The target is a carrier domain-containing protein from a Planctomycetota bacterium, and the binder is a 67-residue minibinder.

Target sequence: MVSVSQVALMIEEAIQAVPGSVDDSIRLGNLDGWDSMGLVIFIELVKEKAGAELSVHGLRACGSCADVQQLILAADSN
Starting binder, the first baseline: MSSPSIVKAFRELIEDLSEEELEDFKERFKRRFRELVRKSKNPKLIMKIMKSFDSVVEEALKEIKKQ

Backbone model:
């Protein structure tokens, strides 16, 4: 099970943000680095850490870390 | 066993790109990879992504240039 805080940490890792710069209330559209490349890195991080397989299309629809968390939980339950 | 999820993700990203956009994507992604390899706690993950990138992007460029 993944928390919203853990999602934020994985996003930080994927986009190489300064530690603590992505909090769990941030709007993803405001993140420099949450782009095509960040999404691919994040997809593989989630696969490795949580076993869920996400899509670029699904992640682009997410506006918040909570949205990403829900996407991960939905993918995991399939 | 590694899922082909990275290959699928790259195909999603590049399927609508022009040749110029694909070349730009390739250069930006290579730069990002160099930084990640240097800084990453998980170099195996980065290498896996890099292999998929080379495969997918180079095949796409070949298809465009067949014109």
């Amino acid at each position: 099970m993944v928390s919203v805080s853990q999602v934020a940490l994985m996003i930080e890792e994927a986009i190489q943000a300064v530690p603590g710069s992505v909090d769990d209330s941030i709007r993803l559209g405001n993140l420099d680095g949450w782009d095509s490349m960040g999404l691919v890195i994040f997809i593989e991080l989630v696969k490795e850490k949580a076993g869920a397989e996400l899509s670029v299309h699904g992640l682009r629809a997410c506006g918040s870390c909570a949205d990403v968390q829900q996407l991960i939980l939905a993918a995991d339950s399939n | 066993m590694s899922s082909p999820s990275i290959v699928k993700a790259f195909r999603e990203l590049i399927e609508d790109l022009s040749e110029e956009e694909l070349e730009d994507f390739k250069e930006r992604f290579k730069r990002r990879f160099r930084e990640l390899v240097r800084k990453s706690k998980n170099p195996k993950l980065i290498m896996k992504i890099m292999k998929s990138f080379d495969s997918v992007v180079e095949e796409a460029l070949k298809e465009i240039k067949k014109q």

The structures and the binding changes given here are all a computational model's predictions; none of them has been observed in an experiment.

Q: In the baseline, the binder's Phe10 packs against the target's Val40, and its Leu13 sits against the target's Ser36 and Val56. A mutant carries F10K + L13F. Is it predicted to be a stronger binder?

A: No, it is predicted to be a weaker binder, and the baseline stays. The model settles on no reliable placement for either new side chain. A likely reason is that Lys10 puts a charge where a greasy ring met Val40, though the two mutations are not separated.

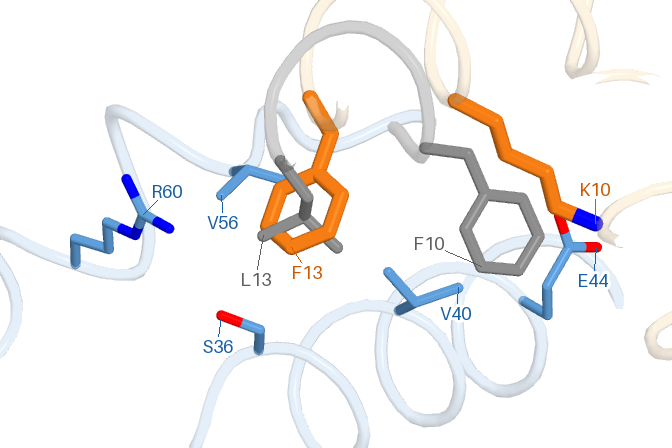
Close-up of F10K + L13F, with the old side chains in gray, the new ones in orange and the target's Ser36, Val40, Glu44, Val56 and Arg60 in blue. In every panel, a dashed line is a polar contact in that particular model; only those that persist from model to model count as bonds in the text.

Q: The binder's Glu12, on its first helix, hydrogen-bonds through its side chain to the backbone of the target's Val56 and also packs on that residue. The next mutant has E12D alone. Can you tell me whether E12D is predicted to improve or worsen binding to the target?

A: Neither; it looks neutral in the prediction, so the baseline is unchanged. Asp12 loses both contacts with Val56 and rests on the target's His57 instead. Asp is shorter than Glu but keeps the negative charge, which may be why little changes.

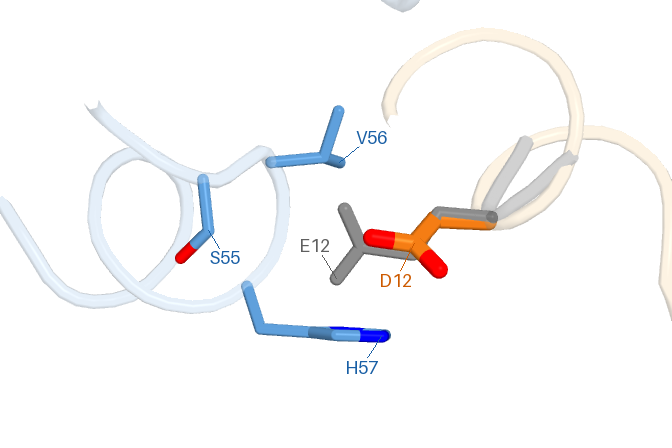
Close-up of E12D with the target's Ser55, Val56 and His57.

Q: Now Glu12, with its hold on Val56, is replaced together with Phe29, a second-helix residue that packs on the target's Met37. The mutant is E12F + F29L. What is the expected affinity change?

A: A decrease is expected, and the baseline stays. Neither new side chain is placed with confidence. Phe12 can offer neither the charge nor the side-chain hydrogen bond of Glu12, which may be the cost, but F29L could share the blame.

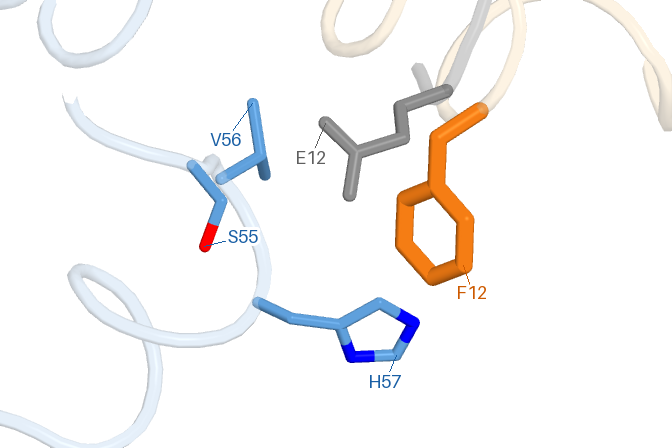
Close-up of E12F with the target's Ser55, Val56 and His57.

Q: Ser3, in the loop before the first helix, makes only marginal contact with the target's Lys47, while Glu12 holds Val56 as before. Describe the change in predicted affinity resulting from S3R + E12K.

A: Predicted affinity falls, and the baseline stays. The new contacts cannot be read with any confidence. Both mutations add positive charge, one of them close to Lys47, so repulsion is a plausible cause, though the pair does not show which mutation matters more.

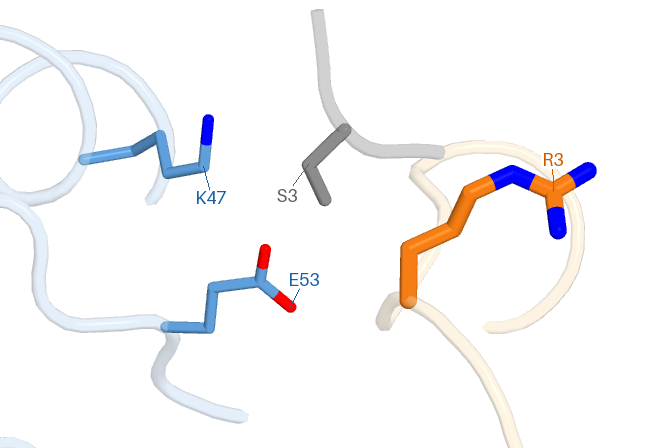
Close-up of S3R, laid onto the earlier design's pose, with the target's Lys47 and Glu53.

Q: Leu13 touches the target's Ser36 and Val56. Arg32, on the second helix, forms a salt bridge with the target's Asp35 and packs on Met37. Is the L13F + R32L mutant predicted to be a stronger binder?

A: No, it is predicted to bind about as well, and the baseline stays. Phe13 keeps Ser36 only, and Leu32 keeps Met37 but loses the salt bridge. Glu12 also lets go of Val56. In return, Ser3 bonds through its backbone to Glu44, Ser5 through its side chain to the backbone of Leu54, and Ile6 reaches Val40. These gains may offset the losses.

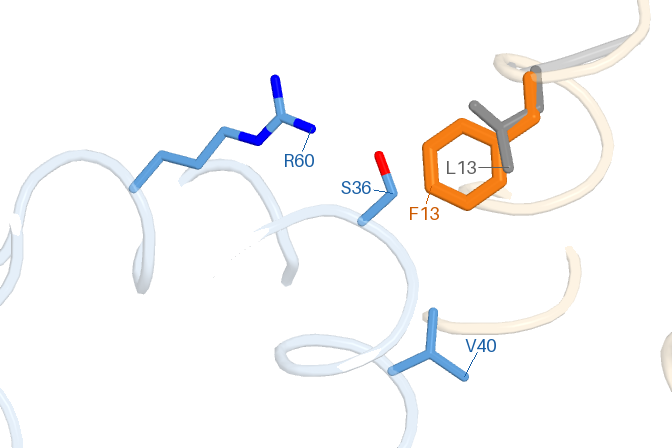
Close-up of L13F, with the old binder laid onto the new pose, and the target's Ser36, Val40 and Arg60.

Q: Phe29 of the baseline packs on the target's Met37. This mutant changes it alone, to Asn. Can you tell me whether F29N is predicted to improve or worsen binding?

A: It is predicted to improve it, and F29N joins the baseline. Asn29 still touches Met37, and the binder's Phe10 now packs there too. The smaller side chain may leave more of Met37 open to Phe10.

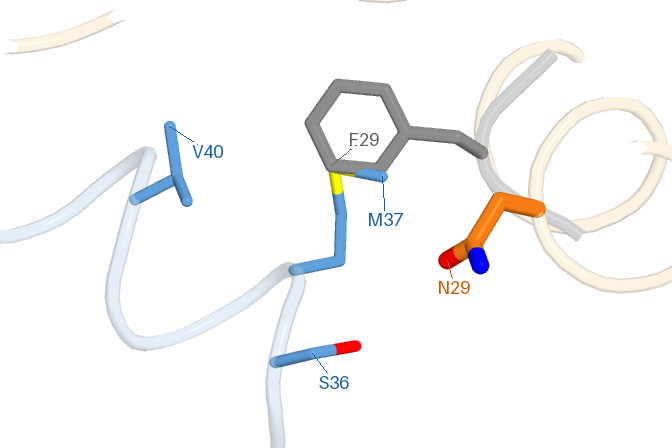
Close-up of F29N with the target's Ser36, Met37 and Val40.

Q: In the new baseline, Leu36 on the second helix packs on the target's Ile41, and Ile49 on the third helix packs on Val40 and Ile41. What is the expected affinity change for the L36T + I49M mutant?

A: A decrease is expected, and the baseline stays. The model gives no dependable position for either replacement. Thr is smaller and more polar than Leu, so it may cover the greasy Ile41 less well, but I49M could also contribute.

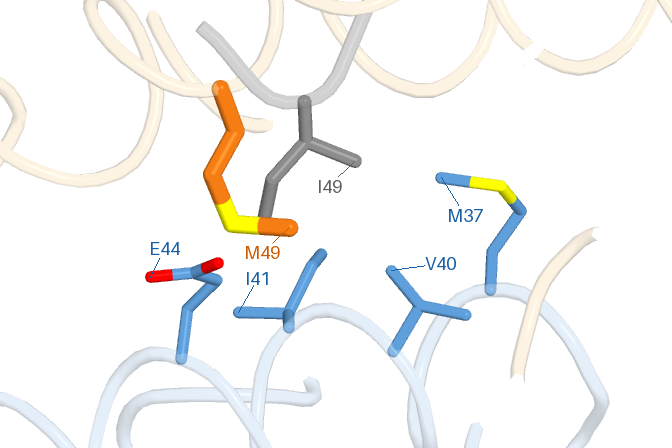
Close-up of I49M with the target's Met37, Val40, Ile41 and Glu44.

Q: Phe10 now packs on both Met37 and Val40 of the target, and Asn29 sits on Met37. Describe the change in predicted affinity resulting from F10D + N29A.

A: Predicted affinity falls by a large margin, and the baseline stays. Neither new residue has a trustworthy placement. Asp10 would set a negative charge against two greasy side chains, a probable cause, although N29A is not tested apart from it.

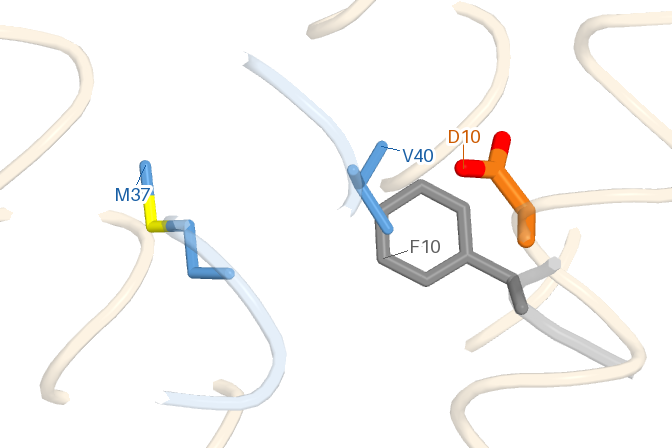
Close-up of F10D with the target's Met37 and Val40.

Q: Arg32 pairs with the target's Asp35 and packs on Met37, while Lys48, on the third helix, forms a salt bridge with the target's Glu44. Is the R32K + K48A mutant predicted to be a stronger binder?

A: No, it is predicted to bind about as well, and the baseline stays. Lys32 keeps the salt bridge but not the Met37 contact, and Ala48 has no lasting contact. The binder's Leu45 also leaves the target's Leu45, while Leu36 gains Met37. That gain may help balance what is lost.

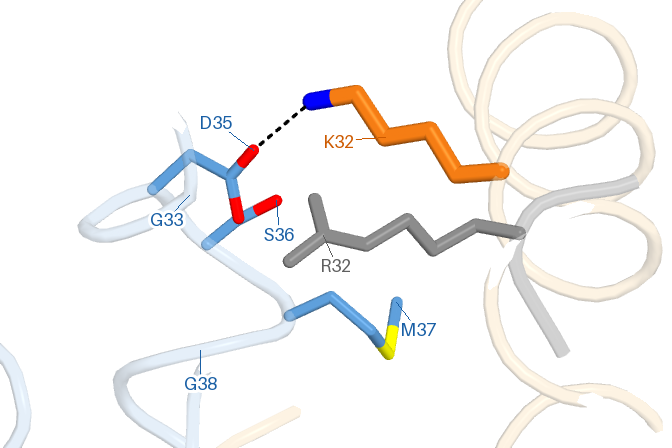
Close-up of R32K with the target's Gly33, Asp35, Ser36, Met37 and Gly38.

Q: R32K returns, this time beside I6S. Ile6, on the first helix, packs on the target's Glu44, and Arg32 has the same contacts as before. Can you tell me whether I6S + R32K is predicted to improve or worsen binding?

A: It is predicted to improve it, and both mutations join the baseline. Ser6 hydrogen-bonds to Glu44 through its backbone and its side chain, and still packs there. Lys32 keeps Asp35, Leu36 gains Met37 and Ile49 gains Glu44. A small polar residue probably suits the charged Glu44 better than Ile does, though the pair is not split.

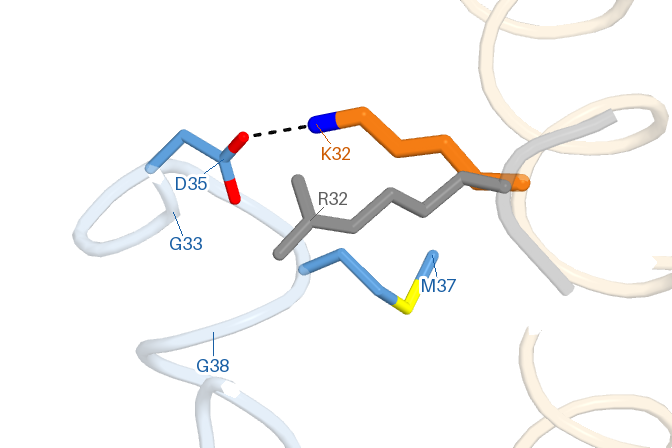
Close-up of R32K with the target's Gly33, Asp35, Met37 and Gly38.

Q: Leu13 touches the target's Ser36 and Val56, and the binder's Leu45 touches the target's Glu44 and Leu45. What is the expected affinity change for the L13F + L45M mutant?

A: A decrease is expected, and the baseline stays. Yet Phe13 touches more of the target than Leu13 did: Ser36, Leu39, Val40, Val56 and Arg60. Met45 keeps both old contacts, and the only listed loss is Ser6 packing on Glu44. The contacts do not explain this result.

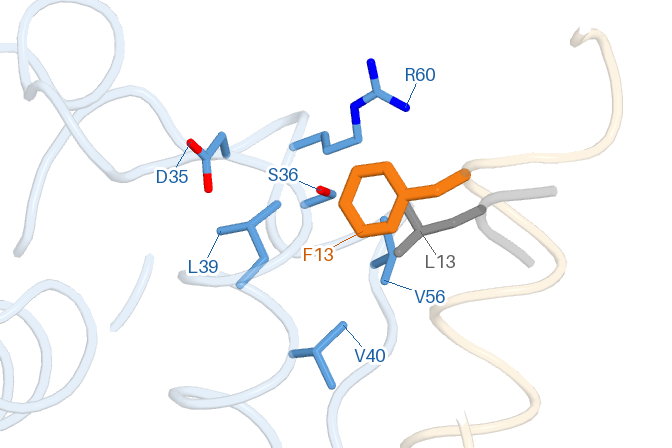
Close-up of L13F with the target's Asp35, Ser36, Leu39, Val40, Val56 and Arg60.

Q: E12D is tried again on the updated baseline, where Glu12 hydrogen-bonds to the backbone of Val56 and packs on both Val56 and His57. Describe the change in predicted affinity.

A: Predicted affinity holds steady, and the baseline stays. Asp12 keeps only His57, while Ser5 gains a hydrogen bond to the target's Lys47. As before, the retained negative charge may be what makes this swap tolerable.

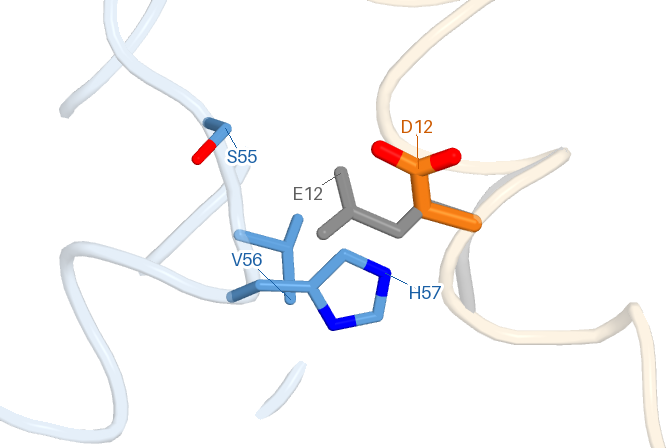
Close-up of E12D, on the updated baseline, with the target's Ser55, Val56 and His57.

Q: Phe10 packs on Met37 and Val40, and Glu12 holds Val56 and His57. Is the F10M + E12L mutant predicted to be a stronger binder?

A: No, it is predicted to be a much weaker binder, and the baseline stays. The whole pose shifts. Met10 has only a marginal contact with Val40, Leu12 keeps His57 alone, and Ser6 loses its backbone bond to Glu44. New contacts from Met1, Ala9 and Lys32 do not make up for this. Leu12 cannot form the side-chain hydrogen bond of Glu12, which may contribute, but the pair leaves the shares unknown.

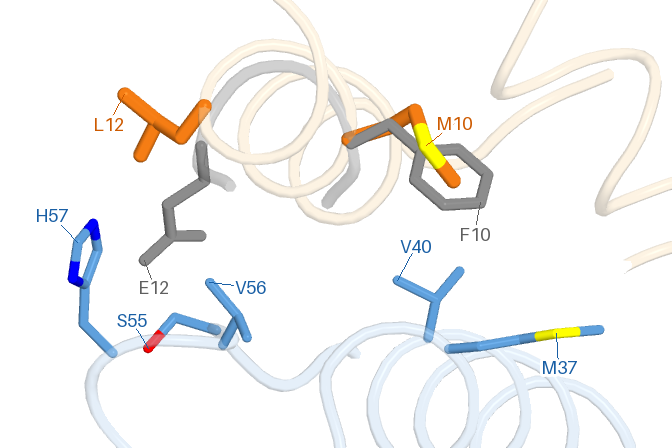
Close-up of F10M + E12L with the target's Met37, Val40, Ser55, Val56 and His57.

Q: Ile49 packs on the target's Ile41 and Glu44. This mutant trims it to Ala and changes nothing else. Can you tell me whether I49A is predicted to improve or worsen binding?

A: It is predicted to worsen it, by a large margin, and the baseline stays. Ala49 has only a faint contact with Ile41. Glu12 stops packing on Val56, and Leu36 loses Met37 and Ile41. Ala is probably too small to fill the space Ile occupied.

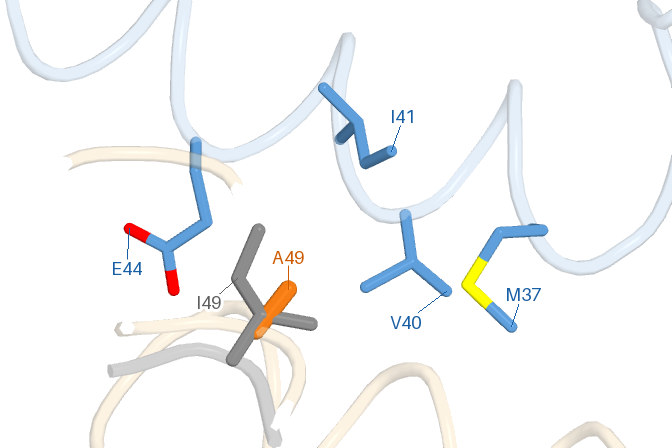
Close-up of I49A with the target's Met37, Val40, Ile41 and Glu44.

Q: Phe10 packs on Met37 and Val40, and Phe33, on the second helix, also packs on Met37. What is the expected affinity change for the F10W + F33V mutant?

A: None to speak of is expected, and the baseline stays. Trp10 and Val33 keep their predecessors' contacts, Ile49 gains Val40 and Leu36 loses Ile41. Trp is aromatic like Phe, and Val is still greasy, which fits the steady result.

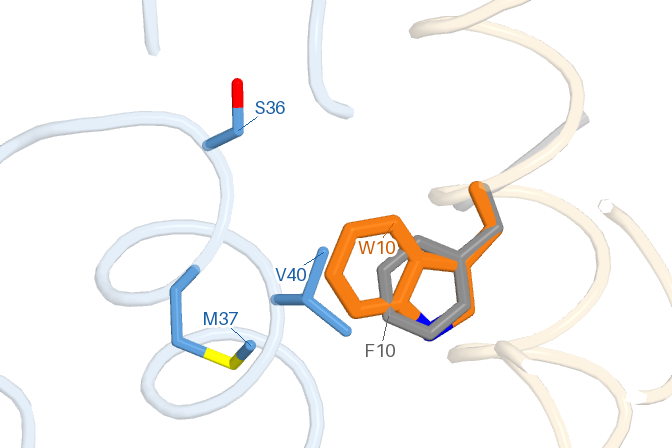
Close-up of F10W with the target's Ser36, Met37 and Val40.

Q: Ile49, against Ile41 and Glu44, is changed once more, now to Val and on its own. Describe the change in predicted affinity resulting from I49V.

A: Predicted affinity holds steady, and the baseline stays. Val49 keeps both contacts. Elsewhere, Ser40 and Asn42 gain hydrogen bonds to the target's Gln16 and Glu13, while Glu12 loses its bond to Val56 and Leu36 leaves Gln16 and Met37. Val is only slightly smaller than Ile and just as greasy, a likely reason it serves.

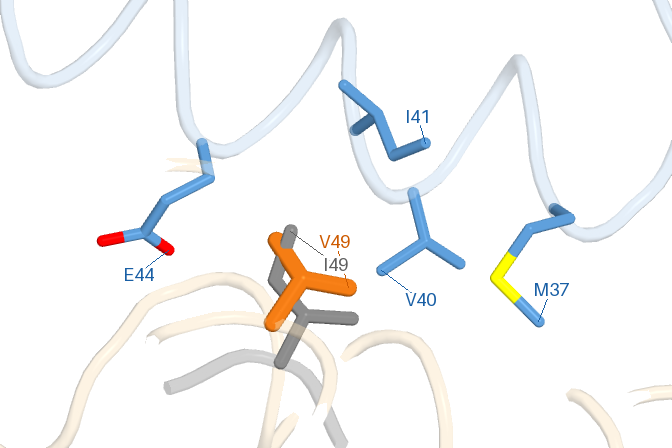
Close-up of I49V with the target's Met37, Val40, Ile41 and Glu44.

Q: Met1 has no lasting contact with the target, and Ser5, at the start of the first helix, hydrogen-bonds to the target's Glu53. Is the M1S + S5I mutant predicted to be a stronger binder?

A: Yes, much stronger by prediction, and both mutations join the baseline. Ile5 packs on Ile43, Glu44, Lys47 and Glu53, while Ser1 still touches nothing steadily. The larger greasy side chain of Ile5 is the likelier source of the gain, though M1S is not tested separately.

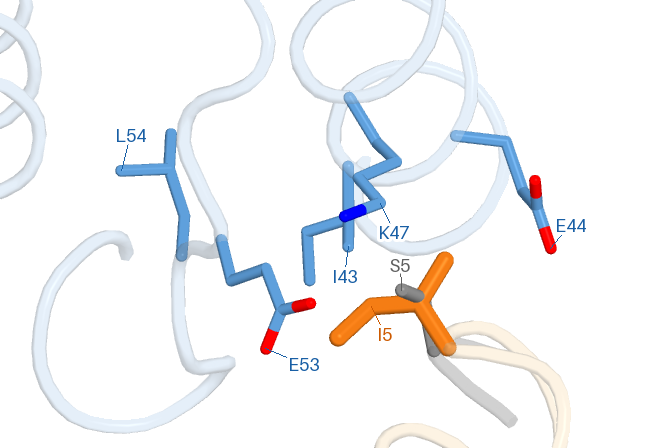
Close-up of S5I with the target's Ile43, Glu44, Lys47, Glu53 and Leu54.

Q: Phe33 packs on Met37, and Asn42, in the loop before the third helix, has no steady contact in the baseline. Can you tell me whether F33V + N42R is predicted to improve or worsen binding?

A: It is predicted to improve it, and both mutations are kept. Arg42 forms salt bridges with the target's Glu13 and Glu48, despite lying near the like-charged Lys49. Val33 keeps Met37, and Phe25, Lys32 and Ile49 gain contacts with Ser36, Met37 and Val40 respectively. Opposite charges probably favor Arg42, but the pair is not split.

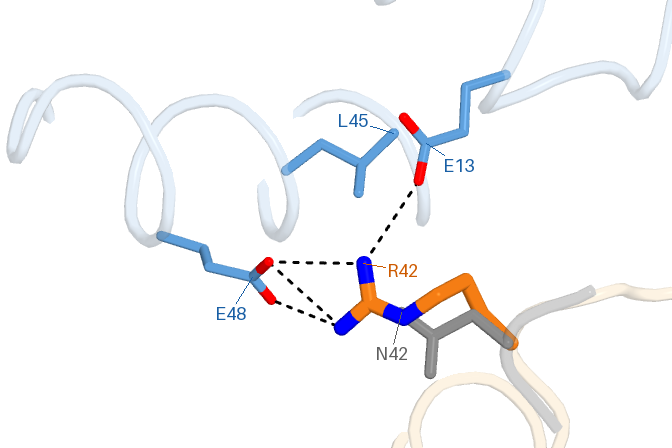
Close-up of N42R with the target's Glu13, Leu45 and Glu48.

Q: Which design is the overall best, and how does it compare with the start?

A: It is the last mutant, which carries M1S + S5I + I6S + F29N + R32K + F33V + N42R and is predicted to bind far better than the starting design.

Final binder: SSSPISVKAFRELIEDLSEEELEDFKERNKRKVRELVRKSKRPKLIMKIMKSFDSVVEEALKEIKKQ

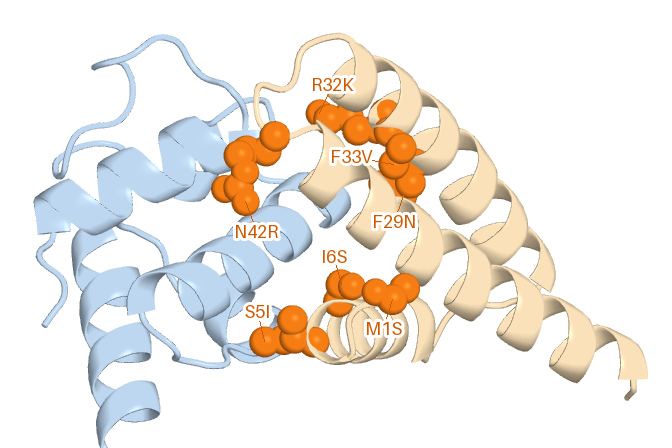
The whole final complex, with the target in pale blue, the binder in pale orange and the side chains that differ from the start as orange spheres.

Q: What does this target want from a binder?

A: The predictions favor a greasy center with polar and charged contacts around it. Position 10 wants an aromatic side chain against Met37 and Val40: Trp holds up, while Lys, Asp and Met all appear in losing pairs. Position 49 wants a branched greasy residue, Ile or Val; Ala alone is costly. Position 12 wants an acid near Val56 and His57, since Asp is neutral twice and Phe, Lys and Leu sit in losing pairs. Asn at 29 helps on its own. Ile5, Ser6 beside Glu44, and Arg42 between Glu13 and Glu48 look favorable, but each arrived with a partner. Lys32 keeps the Asp35 salt bridge, though a neutral pair containing Leu32 leaves its value uncertain. Val is adequate at 33. Leu is the safer choice at 13, where Phe never helps in its pairs, and at 36, where Thr was in a losing pair. What to avoid is charge facing Met37 and Val40, a trimmed residue 49, and, more tentatively, added positive charge near Lys47.